The target is a Rap1a/Tai family immunity protein from Pseudomonas.

Target sequence: MNMDFKAACLMTFATFLPCAASAAELAPGVLDAQWLVKNCGSVPQDSSVKPSGIGAAAEAGACIGYLGALAETAPILNRVVPANAQVCTQGQVSPAGLARVVLDYIKRRPAVAGDPRLVVSLAALSEKYPCR

Starting minibinder: MRERFTEEKAAELVREAARRGLSGGAFAPLHDLILAFLPPESRRRLRRRLRRDPEAREVAEEIFSS

Computed backbone of the complex, before any changes:
Amino acid sequence: MNMDFKAACLMTFATFLPCAASAAELAPGVLDAQWLVKNCGSVPQDSSVKPSGIGAAAEAGACIGYLGALAETAPILNRVVPANAQVCTQGQVSPAGLARVVLDYIKRRPAVAGDPRLVVSLAALSEKYPCR
Amino acid sequence: MRERFTEEKAAELVREAARRGLSGGAFAPLHDLILAFLPPESRRRLRRRLRRDPEAREVAEEIFSS
Repeated sequence: MNMDFKAACLMTFATFLPCAASAAELAPGVLDAQWLVKNCGSVPQDSSVKPSGIGAAAEAGACIGYLGALAETAPILNRVVPANAQVCTQGQVSPAGLARVVLDYIKRRPAVAGDPRLVVSLAALSEKYPCR
Repeated sequence: MRERFTEEKAAELVREAARRGLSGGAFAPLHDLILAFLPPESRRRLRRRLRRDPEAREVAEEIFSS
């Protein structure tokens, strides 16, 4: 009878993403939030500090590129995502600042590391930069 | 979940990205959205549709080739 209590964590994403097989399940560490932890973790907290090598620079660049792209496309994405995933930056926000917001979110909610990187990025950024 | 992400919405997002002149880096979030919400047969139909759309074709090829 109680074998039916199996999807509690998956229910948290039912509001704007289906519980169907996701690309994150097909490419772990590439399309899930582990990718954010790895790559955004290489972004220096102080913008005057350089990454500690070619590998760290590539990771930081990938993070900054992805989150910068997400912020740039937010006006388009806001057309199709629910209100609690809409991102409204009121002014200029640095890509390094976006990286900190996402990492802090995952730090507070480590269970999301297996969730799609897009979903976690939107959840983190919409919490910090809501449209209302 | 009343509103579903559809092939039509995906096509409009790709056309809008093309109108805005977004760079290849900007396509990763759009690709992630398409992968997360469209099943494989819908993605194949979307790719075929966008290949025939002169406004969207170049952006769509960049998205689907990654």

All structures and binding effects described here are predicted by computation; none has been measured.

## Round 1

Problem: What does the replacement A36I, in the binder's second helix, do to binding?

Solution: Predicted affinity is higher, and this variant becomes the working design. Ala36 has no lasting contact, whereas Ile36 rests against target Pro116, plausibly because the larger nonpolar side chain reaches farther. The binder also shifts, bringing its Leu35 against target Leu31, so the gain may be partly indirect.

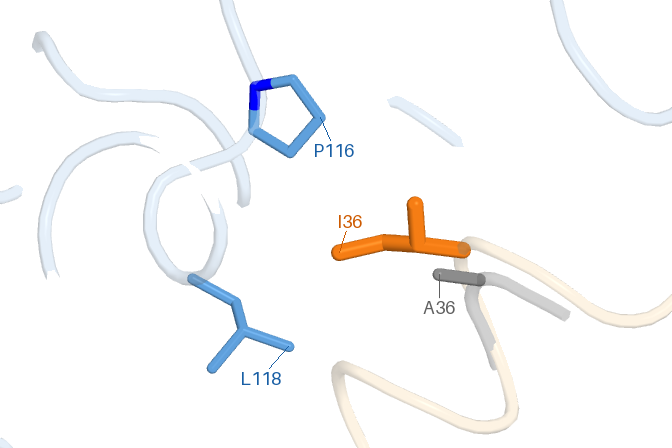
A36I beside target Pro116 and Leu118, with the old side chain gray, the new one orange and target residues blue. The close-ups each come from a single predicted structure, whose polar contacts are dashed; the discussion ignores those that don't recur across predictions.

## Round 2

Problem: How does L35Y + S42A, in the second and third helices, fare?

Solution: The pair is predicted to be neutral and is not kept. The binder moves, and position 35 trades its packing against target Leu31 for a glancing touch on Glu25. Neither serine nor alanine at 42 engages the target steadily.

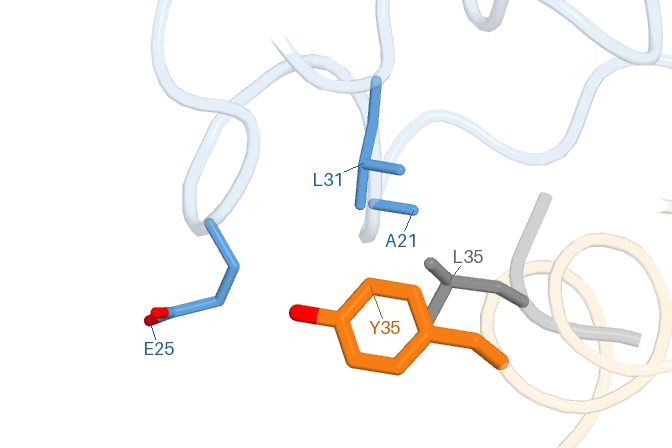
L35Y with target Ala21, Glu25 and Leu31.

## Round 3

Problem: E41S removes a negative charge from the third helix. What follows?

Solution: Predicted affinity is about the same, so the working design stands. Neither Glu41 nor Ser41 holds a target contact, which probably explains the indifference.

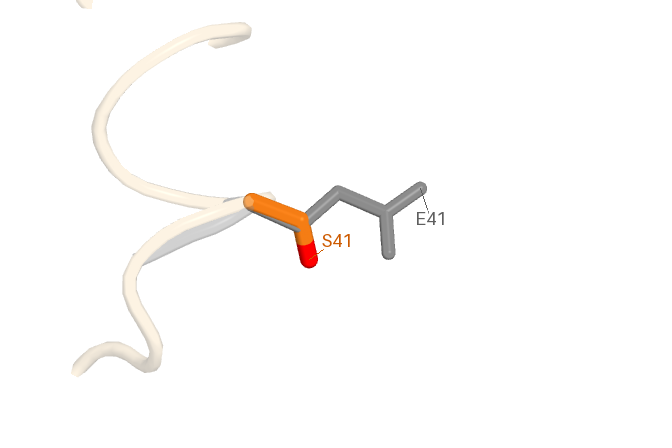
E41S, with the old binder overlaid on the new pose and no target residue near enough to draw.

## Round 4

Problem: What comes of L13I + L22G + D32N, spanning the first two helices and their connecting loop?

Solution: The variant is far less likely to bind, by the model, and is dropped. It has no reliable placement on the target. Beforehand, binder Leu13 covers target Ile76 and Val80, and binder Leu22 meets Glu72. Binder Asp32 hydrogen-bonds to target Tyr66, lies against Leu118 and forms a salt bridge with Arg117. Uncharged asparagine cannot keep that bridge, but any of the three replacements could be responsible.

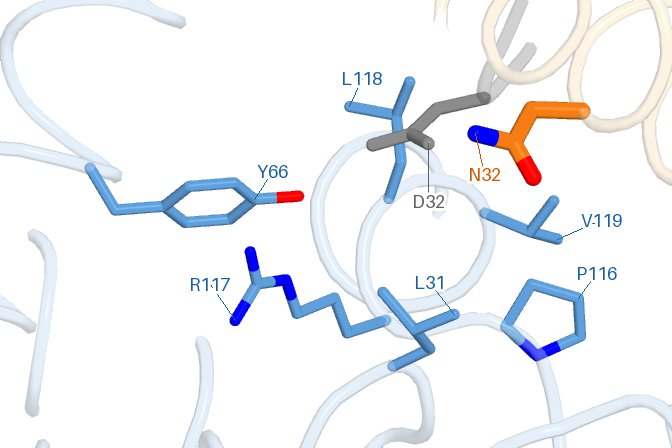
D32N among target residues including Tyr66, Arg117 and Leu118.

## Round 5

Problem: E16N + R20F + P29R alters the first two helices. How does binding respond?

Solution: Predicted affinity is much lower, and the set is discarded. In the working design, Glu16 and Arg20 lean on target Ile76, Glu16 pairs with target Arg79, and Pro29 nestles among target Tyr66, Ala69 and Leu70. The variant finds no convincing pose, perhaps through losing the salt bridge or forcing arginine into a largely nonpolar spot.

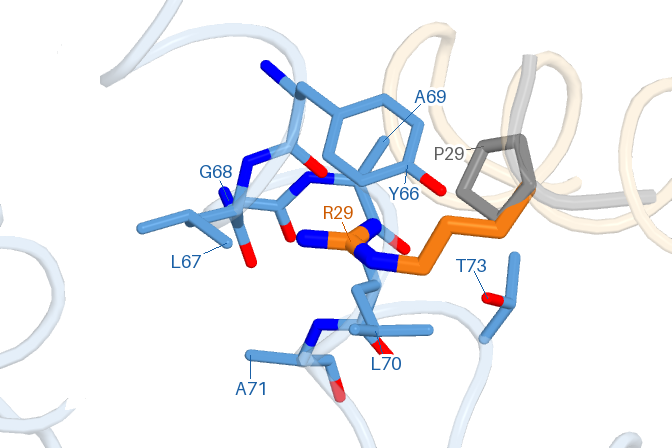
P29R overlaid on the earlier pose, near target Tyr66, Ala69 and Leu70.

## Round 6

Problem: F27L + L35Y + S42A adds a second-helix replacement to the pair from round 2. What happens?

Solution: This variant is expected to be a stronger binder, and all three replacements carry forward. Since the pair alone is neutral, F27L appears to make the difference. The contacts do not show why: Leu27, Tyr35 and Ala42 all lack steady target partners. As the pose adjusts, binder Glu16 and Pro29 even lose packing against target Arg79 and Tyr66, respectively.

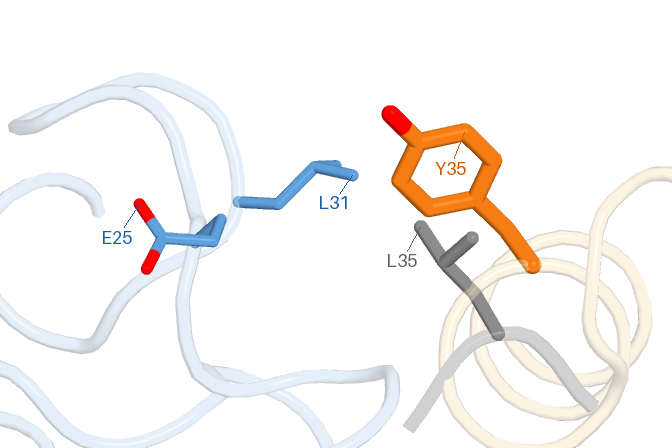
L35Y with target Glu25 and Leu31.

## Round 7

Problem: What is the effect of P29F + D32S, both in the second helix?

Solution: The pair is predicted to be severely deleterious and is rejected. No dependable complex emerges. Phenylalanine may be too bulky where binder Pro29 fits against target Ala69 and Leu70, while serine gives up the charge that pairs binder Asp32 with target Arg117. The two effects cannot be separated here.

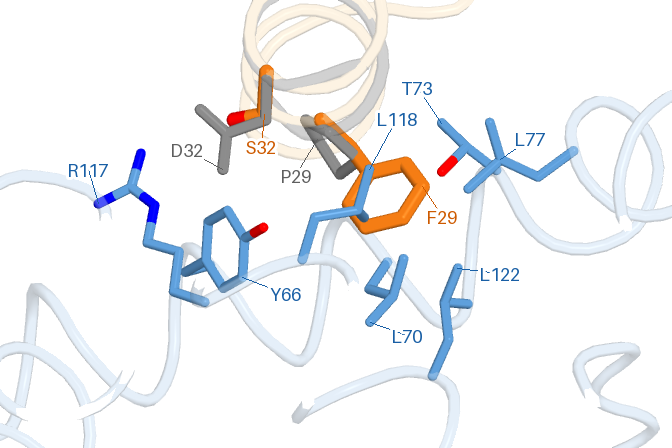
P29F + D32S overlaid on the earlier pose, near target Tyr66, Leu70, Arg117 and Leu118.

## Round 8

Problem: How does R4L + A26E, in the opening loop and second helix, compare with the working design?

Solution: It is expected to be a weaker binder and is set aside. Position 4 has no steady contact either way. Binder Ala26 only grazes target Ala69, Glu72 and Thr73, but Glu26 puts a negative charge near Glu72, suggesting repulsion. Binder Leu22 also loses its hold on that glutamate.

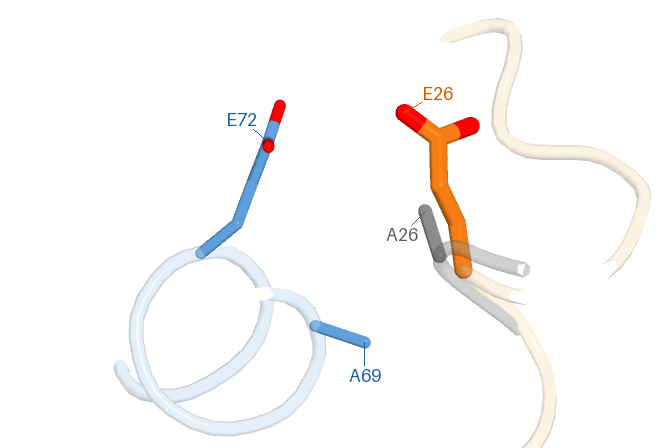
A26E beside target Ala69 and Glu72.

## Round 9

Problem: L13M + S23R changes the first helix and the loop after it. What results?

Solution: Predicted affinity is far higher, making this the working design. Leu13 contacts target Ile76 and Val80, Met13 keeps only Ile76, and position 23 has no steady partner before or after. The binder resettles: its Pro29 regains target Tyr66 and its Ile36 reaches Val30, though its Asp32 packs less against Tyr66. Flexible methionine may permit a better fit, but neither replacement is tested alone.

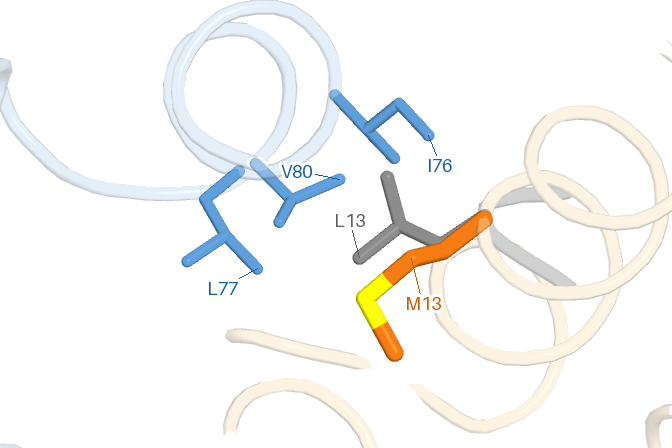
L13M with target Ile76, Leu77 and Val80.

## Round 10

Problem: What does M1E + A17K + I36W do, at the N-terminus and in the first two helices?

Solution: By the model, binding becomes far less likely, so nothing is kept. The variant's placement is uncertain. Beforehand, binder Met1 has no steady contact, Ala17 skims target Ile76, and Ile36 sits among target Val30, Pro116 and Leu118. Either lysine or tryptophan could crowd these nonpolar surfaces.

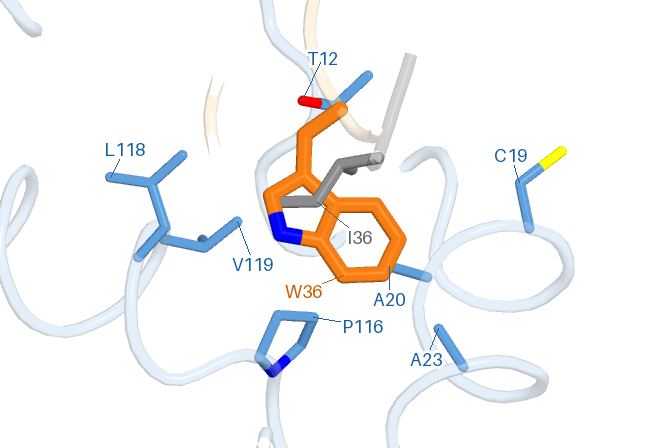
I36W amid target residues including Pro116, Leu118 and Val119.

## Round 11

Problem: H31S + I36A shortens two second-helix side chains. Does binding change?

Solution: Predicted affinity holds roughly level, and the working design stays. Ser31 loses the histidine's contact with target Gly29, and Ala36 retains only target Pro116. Binder Asp32 gains packing against target Tyr66 and Arg117, which may compensate. Despite round 1, Ile36 seems dispensable in this setting.

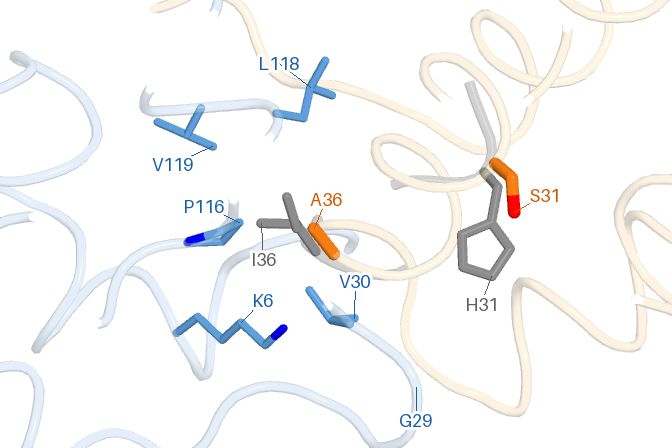
H31S + I36A near target Gly29, Val30, Pro116 and Leu118.

## Round 12

Problem: F37Y adds a hydroxyl to a ring in the second helix. With what effect?

Solution: The replacement is predicted to be neutral and is not adopted. Phe37 has no persistent partner and Tyr37 merely brushes target Val119, suggesting a peripheral position.

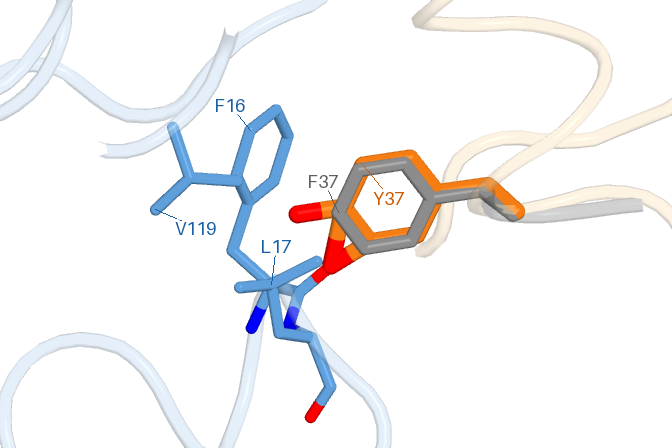
F37Y with target Phe16, Leu17 and Val119.

## Round 13

Problem: How does the binder respond to R20Q + L30R, in its first and second helices?

Solution: A much weaker binder is expected, and the pair is dropped. Binder Arg20 ordinarily lies against target Ile76, and Leu30 against target Thr73 and Leu77, but the variant has no trustworthy pose. Burying a charge at position 30 is a plausible cause, although R20Q may contribute.

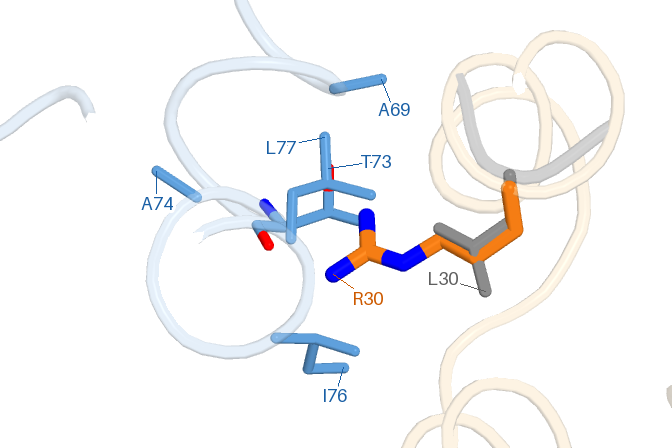
L30R overlaid on the earlier pose, near target Thr73, Ile76 and Leu77.

## Round 14

Problem: What about L30F + Y35M, both in the second helix?

Solution: The variant is about as likely to bind, by the model, and is not carried forward. Phe30 keeps target Thr73 and Leu77 and adds Ile76, while Met35 settles on target Val30, which Tyr35 only skims. Losses may offset this, as binder Leu22 and Pro29 part from target Glu72 and Tyr66. Position 30 appears to tolerate extra nonpolar bulk.

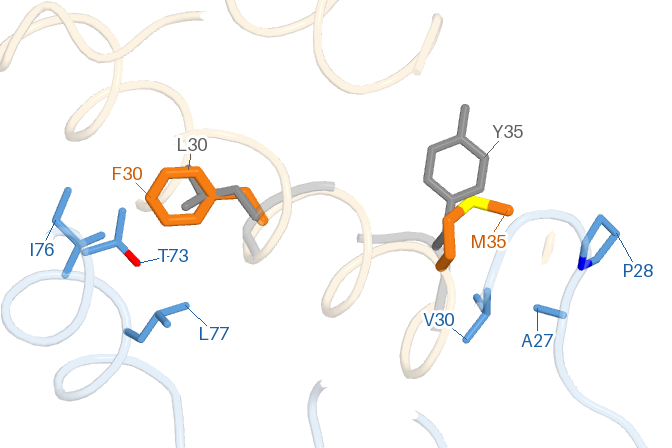
L30F + Y35M near target Val30, Thr73, Ile76 and Leu77.

## Round 15

Problem: What does E16N, in the first helix, do by itself?

Solution: It is predicted to be strongly deleterious, so Glu16 stays. The glutamate rests on target Ile76 and forms a salt bridge with Arg79, whereas the shorter, uncharged asparagine scarcely reaches Ile76. The binder shifts, and its Leu22, Leu30 and Ile36 lose target Glu72, Leu77 and Val30, respectively. Glu16 thus seems to anchor the wider interface, and its loss alone might explain round 5.

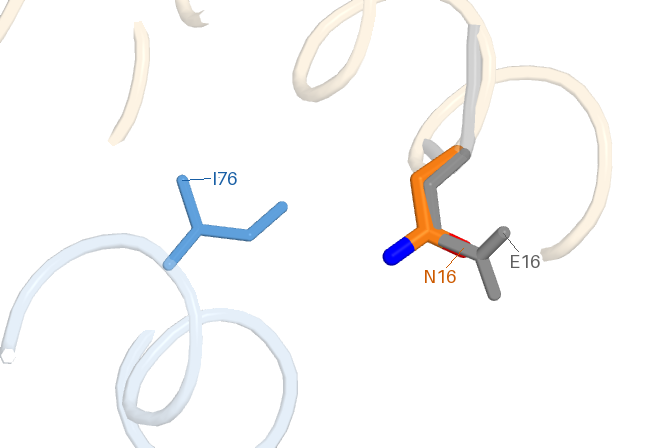
E16N beside target Ile76, with the old binder overlaid on the new pose.

## Round 16

Problem: K9E + L22S + R43N involves the first helix, the following loop and the third helix. How does it fare?

Solution: Predicted affinity is far lower, and the working design is retained. Glu9 contacts target Val80 as Lys9 does, but Ser22 lets go of target Glu72, and Asn43 loses a faint touch on target Ala27 and Pro28. In the shifted pose, binder Met13 gains target Leu77 and Val80, while binder Leu30 loses Thr73 and Leu77 and binder Ile36 loses Val30. This lost packing may explain the decline, though no single replacement can be blamed.

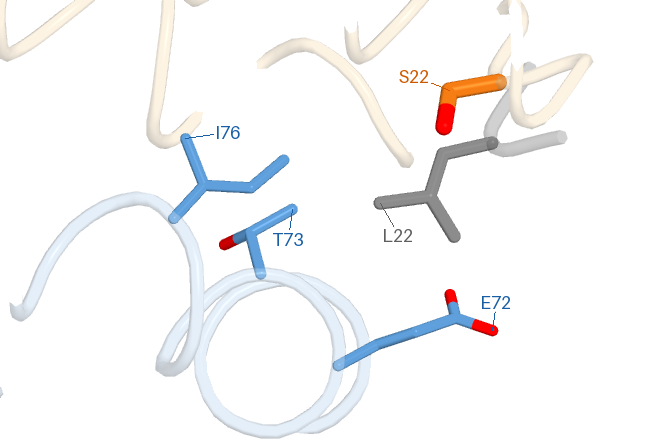
L22S with target Glu72, Thr73 and Ile76.

## What the target wants

The best design comes from round 9 and carries L13M + S23R + F27L + L35Y + A36I + S42A. Its interface is confidently modelled, and its predicted affinity is far above the starting design's.

Final sequence: MRERFTEEKAAEMVREAARRGLRGGALAPLHDLIYIFLPPEARRRLRRRLRRDPEAREVAEEIFSS

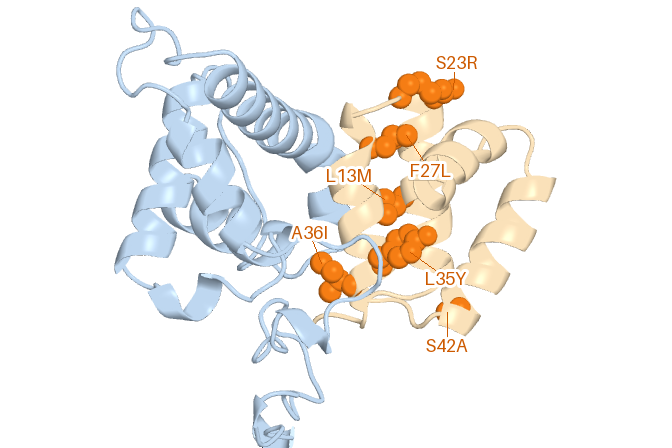
The final complex, with the target pale blue, the binder pale orange and side chains that differ from the start as orange spheres.

The predictions favor a nonpolar binder face with two acidic anchors. Binder Glu16, paired with target Arg79, has the clearest support. Binder Asp32, bonded to target Tyr66 and Arg117, also looks important, though it is only replaced alongside other residues.

For packing, they favor methionine at 13 against target Ile76, leucine at 22 against Glu72, compact proline at 29 against Tyr66, Ala69 and Leu70, and leucine or phenylalanine at 30 against Thr73 and Leu77. Binder Leu33 and Ile36 cover target Leu118, although alanine can serve at 36. Leucine at 27 is favored without any steady contact.

The predictions disfavor asparagine at 16. On the less certain evidence of combined replacements, they also argue against an acid at 26, arginine at 29 or 30, phenylalanine at 29, tryptophan at 36, a very small residue at 22 and loss of the charge at 32.